# Reshaping an antibody interface on ribosomal protein uL30

An arginine on one helix of the target was surrounded by polar, aromatic and acidic residues of the starting antibody. The target was large ribosomal subunit protein uL30 from Chloroflexota, and the binder was an Fv. All structures and outcomes here are a model's predictions, plausible but never measured.

Target sequence: MKLLQRLKKTRRLRMMMMARLKIRWDRSQIGYPEDQRRTIRALGLRRLHQTIERDDSPTIRGMLHKVRHLISVEILEGGTK

Starting Fv: VH: QVQLVQSGAEVKKPGSSVKVSCKASGGSLYFYLVSWVRQAPGQGLEWMGWIVQFLDKTNYAQKFQGRVIITADESSNTAYMELNSLKSEDTAVYYCAKTAHYIGSDGSVNALMGLSIWGQGTMVTVSS VL: DIVLTQTPLSLPVSLGDQASISCRSSQSLVDSNGDNQLHWYLQKPGQSPKLLIYKASNRFSGVPDRFSGSGSGTDFTLKISRVEAEDLGVYFCSQNVQDARFTFGAGTKLELK

Co-folded model of the target and the binder:
């Protein structure tokens, strides 16, 4: 009971700390290693110039670092505009 | 919401160095552009440089090139500014501040808004 | 470096007055996306600067609608429609159009007559 309540509170606080990322696929994976090609697909990018949104996480950071030469990243902040 | 808390005031002798910390809570600094800005007593604001951890990239104002080192530690969510060879004219309040930005596939950095969140400032006094 | 010139440097007002502050740039502040990278801050006595207006005309979260920004290219204006006591302090403009390298105006002190 007490542990579950602490775990739920910790999860909520972590979710509140996440940045929202807007990722665009800018450059073709043709001529690049297979693991980079798989990373593009795992991000959910299906075609050049497609844009997706993802929450910041350790997994997303690793994926974006691997393919940062193929994509562009915009950091989204909340707000009315 | 992200809050930036800086280390406490310091009194330094000329020729020494200072390292000011800027710890974030409520959000990670990893993707954000973090700038350092100083303000001498009764004076305006002077930009010193920035760091973007995701790119392993820093950018320094010409005036401070060679004397300033800006770093960050992902695990502690803390940015640092070290200023070497201190002079009396380096007496100022030192601020960290962050903004959202766009990172292009060519490695370019474009700030999307001004410095949206500021630390409380750290007074550094350089006197004999 | 891009130089920002603020006028006036001191602006005495009575509460309820309209106030207008100018920021002029030595170069165009239009970035590759067509946005003006000109921002306004208020620094109240003893406090850190706080962002008011970004990209010339956008109010940052929590900023009252009595603050408005306008201008493009090299000439920008911040207006306060009805000055309140909490608006007193020093106003700065900043730019970051080239490689996110910031420069600031010298500041405009808004103070009571």
């Amino acid at each position: 009971m007490k542990l579950l309540q602490r775990l739920k509170k910790t999860r909520r606080l972590r979710m509140m700390m996440m940045a929202r990322l807007k990722i665009r696929w800018d450059r073709s994976q043709i001529g690049y290693p297979e693991d980079q090609r798989r990373t593009i697909r795992a991000l959910g990018l299906r075609r050049l110039h497609q844009t997706i949104e993802r929450d910041d996480s350790p997994t997303i950071r690793g994926m974006l670092h691997k393919v940062r030469h193929l994509i562009s990243v915009e950091i989204l902040e909340g707000g009315t505009k | 919401q992200v809050q930036l808390v800086q280390s406490g005031a310091e009194v330094k002798k000329p020729g020494s160095s200072v390292k000011v910390s800027c710890k974030a809570s409520g959000g990670s600094l990893y993707f954000y552009l973090v700038s350092w800005v100083r303000q001498a007593p009764g004076q305006g604001l002077e930009w010193m440089g920035w760091i973007v951890q995701f790119l392993d990239k820093t950018n320094y104002a010409q005036k401070f090139q060679g004397r300033v080192i800006i770093t960050a530690d992902e695990s502690s969510n803390t940015a640092y500014m070290e200023l070497n060879s201190l002079k009396s004219e380096d007496t100022a309040v030192y601020y960290c501040a962050k903004t959202a930005h766009y990172i292009g596939s060519d490695g370019s950095v474009n700030a999307l808004m001004g410095l949206s969140i500021w630390g409380q400032g750290t007074m550094v006094t350089v006197s004999s | 470096d891009i130089v920002l010139t603020q006028t006036p440097l001191s602006l005495p007002v009575s509460l309820g007055d309209q106030a207008s502050i100018s920021c002029r740039s030595s170069q165009s502040l239009v970035d590759s996306n067509g946005d003006n990278q000109l921002h306004w801050y208020l620094q109240k006595p003893g406090q850190s600067p706080k962002l008011l207006i970004y990209k010339a005309s956008n109010r940052f979260s929590g900023v009252p609608d009595r603050f408005s920004g306008s201008g493009s290219g090299t000439d920008f204006t911040l207006k306060i429609s009805r000055v309140e006591a909490e608006d007193l302090g020093v106003y700065f403009c900043s730019q970051n159009v080239q490689d996110a390298r910031f420069t600031f105006g010298a500041g405009t002190k808004l103070e009571l007559k």

Numbering is sequential along each chain. H: and L: mark the antibody's heavy and light chains, and unprefixed residues belong to the target.

That arginine, Arg61, lay near Leu21, Leu64 and Ile75, facing CDR-H1. CDR-H3 ran alongside the strand from Ile71 to Ile75, pairing with its backbone and meeting Glu74 and the nearby Glu77.

## The patch beside Arg61

Once H:Phe31→Arg was introduced, the predicted interaction weakened sharply. The CDR-H1 phenylalanine had rested against Leu21, Asp56, Arg61, Leu64 and Ile75, whereas the mutant could not be placed on the target with confidence. A positive charge was probably unwelcome among greasy side chains and next to Arg61.

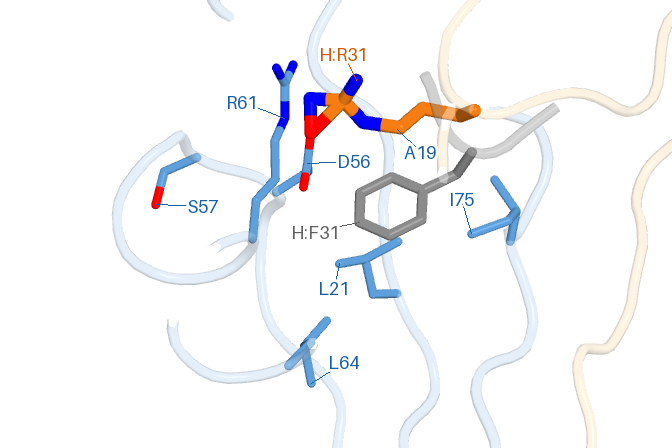
H:Phe31→Arg near Leu21, Arg61, Leu64 and Ile75, with the old side chain gray, the new one orange and target residues blue. Each close-up shows one of several predicted models, with close polar atoms joined by dashes; only those that persist from model to model count as bonds in the text.

## CDR-H3 and the acidic stretch

For predicted binding, H:Leu55→Asn + H:Ala100→Arg was beneficial, and both were kept. In CDR-H3, alanine had simply touched Glu77. Arginine formed salt bridges with Glu74 and Glu77, lay against Ile75 and hydrogen-bonded to its backbone, although H:His101 lost its packing there. In CDR-H2, leucine had only grazed Arg68, and asparagine made no lasting contact. The charge pairing was the likelier cause, but neither substitution was tested alone.

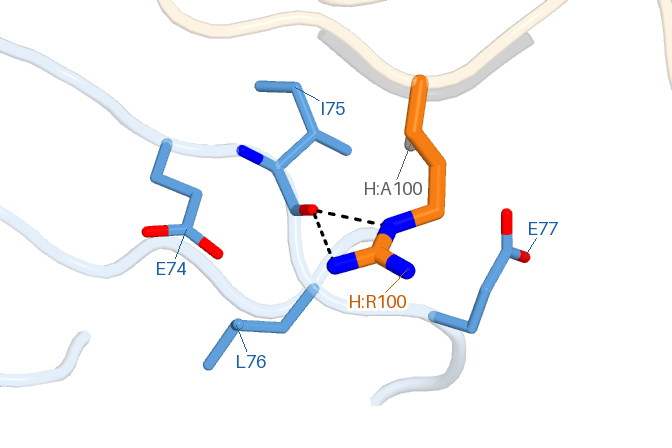
H:Ala100→Arg beside Glu74, Ile75 and Glu77.

H:His101→Val made the binder far more potent in the model, and this mutant became the best design so far. Both side chains only brushed Val73, Glu74 and Ile75, so direct contacts did not explain the gain. However, H:Ile103 now packed against Val73, and H:Ser105 gained a backbone hydrogen bond to Ser72. Valine favors extended backbones and may have settled the loop against the strand.

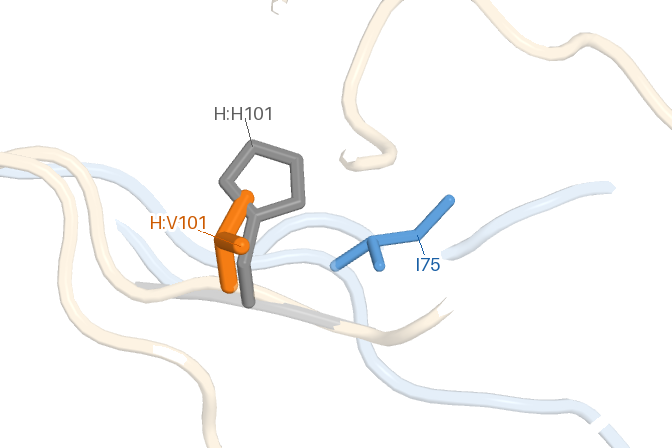
H:His101→Val near Ile75.

## Around Ile75 and its strand

With H:Tyr32→Ser in place, the binder was predicted to underperform the best design so far. This CDR-H1 tyrosine had covered Ile75 and hydrogen-bonded to Glu77. Serine, apparently too short to reach, held neither contact.

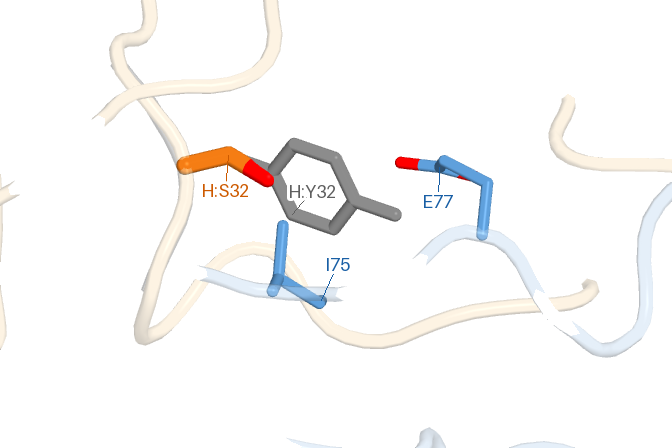
H:Tyr32→Ser with Ile75 and Glu77.

Carrying H:Tyr32→Met, the binder was expected to attach about as firmly as before, and tyrosine stayed. Methionine still covered Ile75 but gave up the bond to Glu77. Together with the serine result, this suggested that nonpolar reach mattered more here than the hydrogen bond.

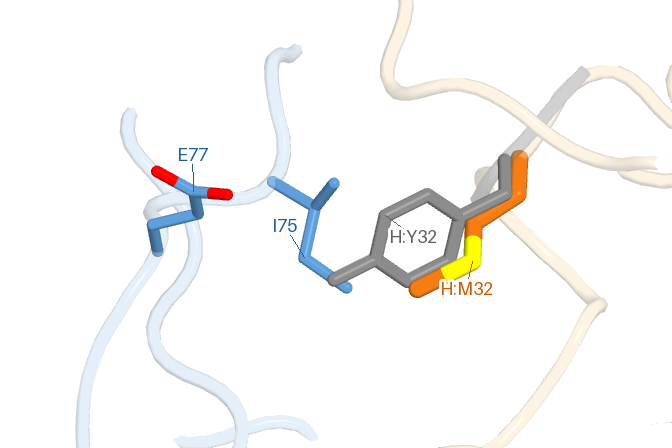
H:Tyr32→Met with Ile75 and Glu77.

Once H:Val101→Glu + H:Tyr102→Leu was introduced, the modelled interaction weakened. Tyrosine had hydrogen-bonded to Arg24 and Ser72 and lain against Ser72 and Glu74. Leucine hardly reached the strand, and the bond from H:Ser105 to Ser72 disappeared. Glutamate made as little contact as valine but brought negative charge near Glu74. Either substitution could have been responsible.

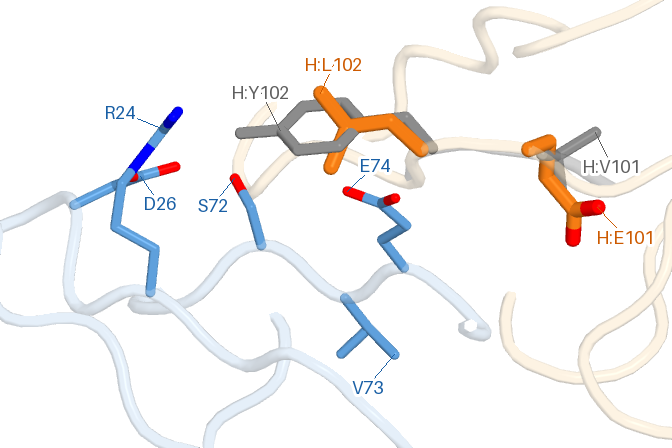
H:Val101→Glu + H:Tyr102→Leu near Arg24, Ser72 and Glu74.

For binding in the model, H:Phe31→Leu + H:Arg100→Lys was harmful. Leucine retained Leu21 and Ile75 but lost Asp56, Arg61, Leu64 and Val73. Lysine touched Ile75 and paired with Glu77, but lacked arginine's salt bridge to Glu74 and its bond to the Ile75 backbone. Nearby, H:Tyr30 gained a hydrogen bond to His65 while H:Ser28 lost one to Arg61. Both substitutions preserved chemical class yet shed contacts, and their costs could not be separated.

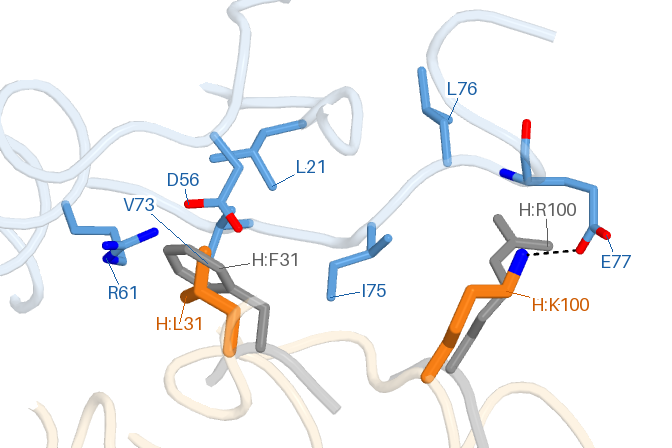
H:Phe31→Leu + H:Arg100→Lys among Leu21, Arg61, Ile75 and Glu77.

H:Tyr102→Arg raised the binder's predicted potency and was carried forward. Arginine kept the packing against Glu74 and added a salt bridge to it. This apparently outweighed the loss of tyrosine's hydrogen bonds to Arg24 and Ser72, and of the bond from H:Ser105 to Ser72.

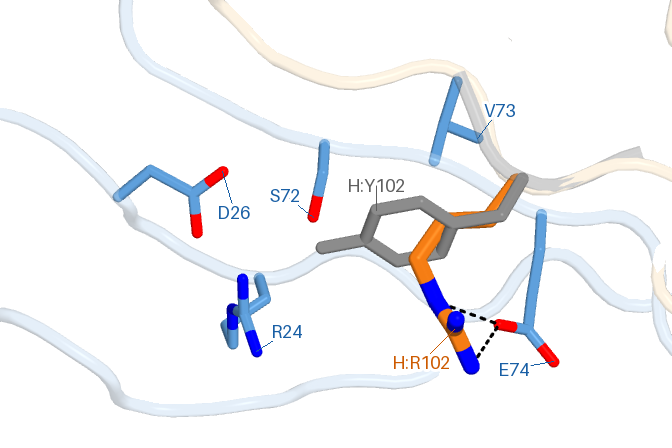
H:Tyr102→Arg near Arg24, Ser72 and Glu74.

With H:Arg100→Gly + H:Arg102→Tyr in place, the binder fell short of the best design so far in the prediction. Both salt bridges to Glu74 vanished. Glycine offered only a backbone hydrogen bond to Glu77, while tyrosine returned to Ser72 and Glu74. H:Val101 and H:Leu112 gained contacts with Ile75, but H:Tyr32 lost Glu77, H:Ile103 its packing on Val73, and H:Ser105 its contact with His69. Since the pair undid the previous gain, glycine's own cost remained uncertain.

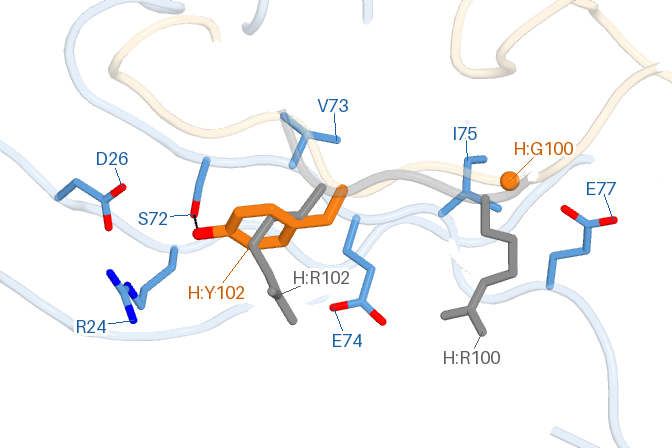
H:Arg100→Gly + H:Arg102→Tyr along Ser72, Glu74, Ile75 and Glu77.

## The tip and flank of CDR-H3

Carrying H:Tyr30→Phe + H:Ser105→Tyr, the binder was predicted to hold on about equally well, and the pair was not kept. Phenylalanine leaned on Arg61 as tyrosine had, suggesting that this CDR-H1 hydroxyl was dispensable. At H:105, tyrosine kept serine's contacts with Arg27, His69 and Leu70 and traded packing on Ile71 for Asp26. The backbone hydrogen bond to Ile71 survived.

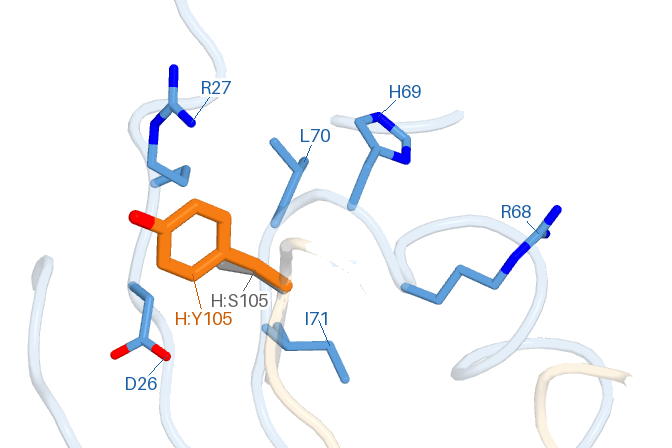
H:Ser105→Tyr among Asp26, Arg27, His69, Leu70 and Ile71.

Once H:Leu112→Pro was introduced, the computed interaction weakened. Leucine had rested against Glu74, whereas proline had no stable contact with the target. Its rigid ring may also have constrained CDR-H3.

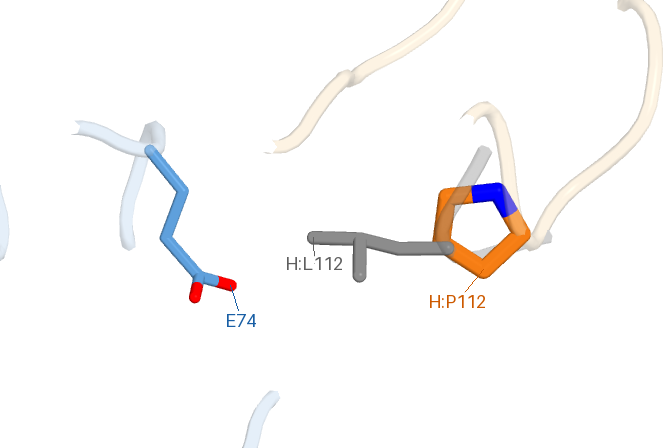
H:Leu112→Pro near Glu74.

For predicted binding, H:Leu112→Arg was inconsequential, so leucine remained. Arginine preserved the packing and formed a salt bridge with Glu74, but H:Arg102 lost its own, instead bonding to Ser72 close to the like-charged Arg24. The new charge pair seemed merely to replace an existing one.

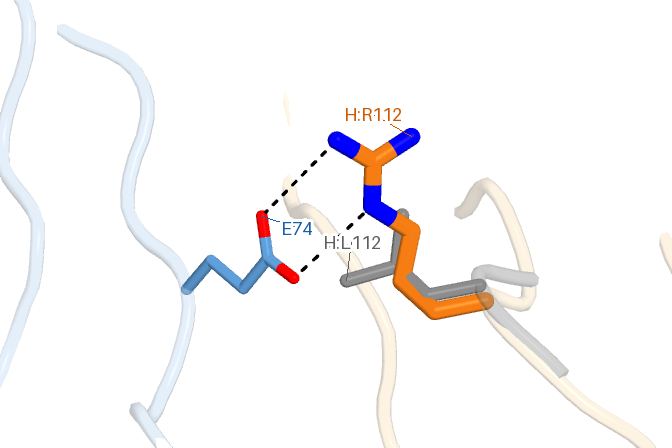
H:Leu112→Arg near Glu74.

H:Ser105→Glu left the modelled potency about equal and was not adopted. Glutamate kept contact with His69, Leu70 and Ile71 but exchanged Arg27 for the negatively charged Asp26. H:Arg102 again bonded to Ser72 near Arg24. Serine, tyrosine and glutamate all preserved the backbone bond to Ile71, which may explain this position's tolerance.

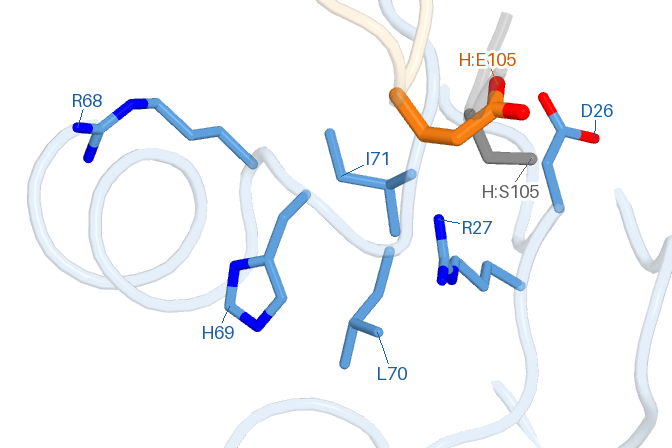
H:Ser105→Glu among Asp26, Arg27, His69 and Ile71.

## The helix facing CDR-H1 and CDR-H2

With H:Tyr30→Arg in place, the binder was expected to underperform the best design so far. Arginine still lay against Arg61, but the hydrogen bonds from H:Ser28 to Arg61 and from H:Tyr32 to Glu77 were lost. Placing two positive charges together may have unsettled CDR-H1, where neutral rings had been tolerated.

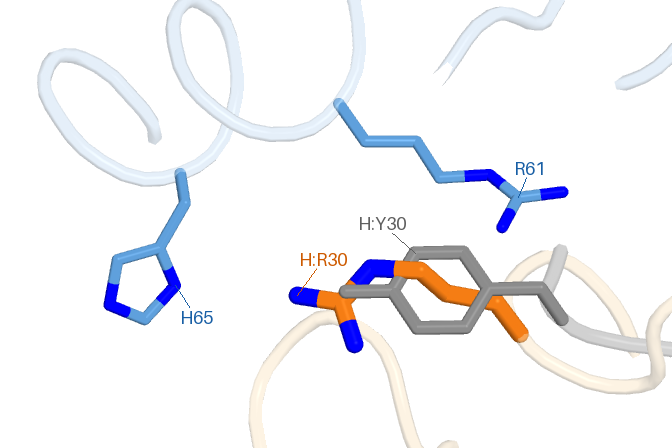
H:Tyr30→Arg near Arg61 and His65.

Carrying H:Phe54→Leu + H:Leu112→Val, the binder was predicted to attach far less firmly. In CDR-H2, leucine kept Leu64 and Val73 and gained a backbone hydrogen bond to His65, but lost the ring's contact with Arg68. Valine still touched Glu74, while H:Ile103 lost its packing on Val73. These modest changes did not fully explain so large a drop, and neither substitution was isolated.

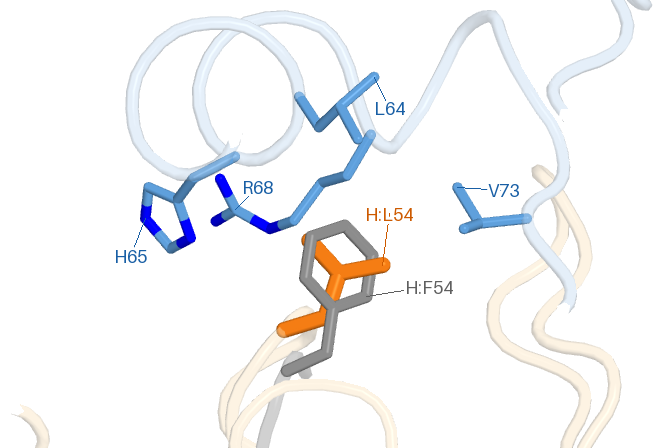
H:Phe54→Leu with Leu64, His65, Arg68 and Val73.

## The resulting interface

The best design overall carried H:Leu55→Asn + H:Ala100→Arg + H:His101→Val + H:Tyr102→Arg. It was predicted to bind far better than the starting Fv, with a confidently modelled interface formed by the heavy chain.

Final Fv: VH: QVQLVQSGAEVKKPGSSVKVSCKASGGSLYFYLVSWVRQAPGQGLEWMGWIVQFNDKTNYAQKFQGRVIITADESSNTAYMELNSLKSEDTAVYYCAKTRVRIGSDGSVNALMGLSIWGQGTMVTVSS VL: DIVLTQTPLSLPVSLGDQASISCRSSQSLVDSNGDNQLHWYLQKPGQSPKLLIYKASNRFSGVPDRFSGSGSGTDFTLKISRVEAEDLGVYFCSQNVQDARFTFGAGTKLELK

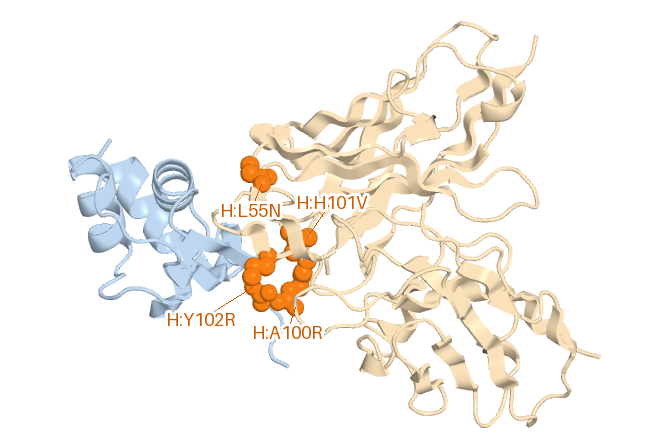
The final complex, with the target pale blue, the binder pale orange and side chains that differ from the start shown as orange spheres.

The predictions favored aromatic cover for the patch around Leu21, Leu64 and Val73, supplied by H:Phe31 and H:Phe54, although leucine was tried at each only in a double mutant. They also favored a long, largely nonpolar side chain at H:32 over Ile75, and a neutral ring at H:30 against Arg61.

Along the strand, they favored arginines at H:100 and H:102 facing Glu74, with valine between them, and retained the backbone pairing of H:Ile103 with Val73 and H:Ser105 with Ile71. H:105 accepted varied side chains, and H:112 accepted leucine or arginine against Glu74, though the extra charge added nothing.

The changes to avoid, by these predictions, were arginine at H:30 or H:31 beside Arg61, a short polar side chain at H:32, proline at H:112, and stripping the arginines from the acidic stretch.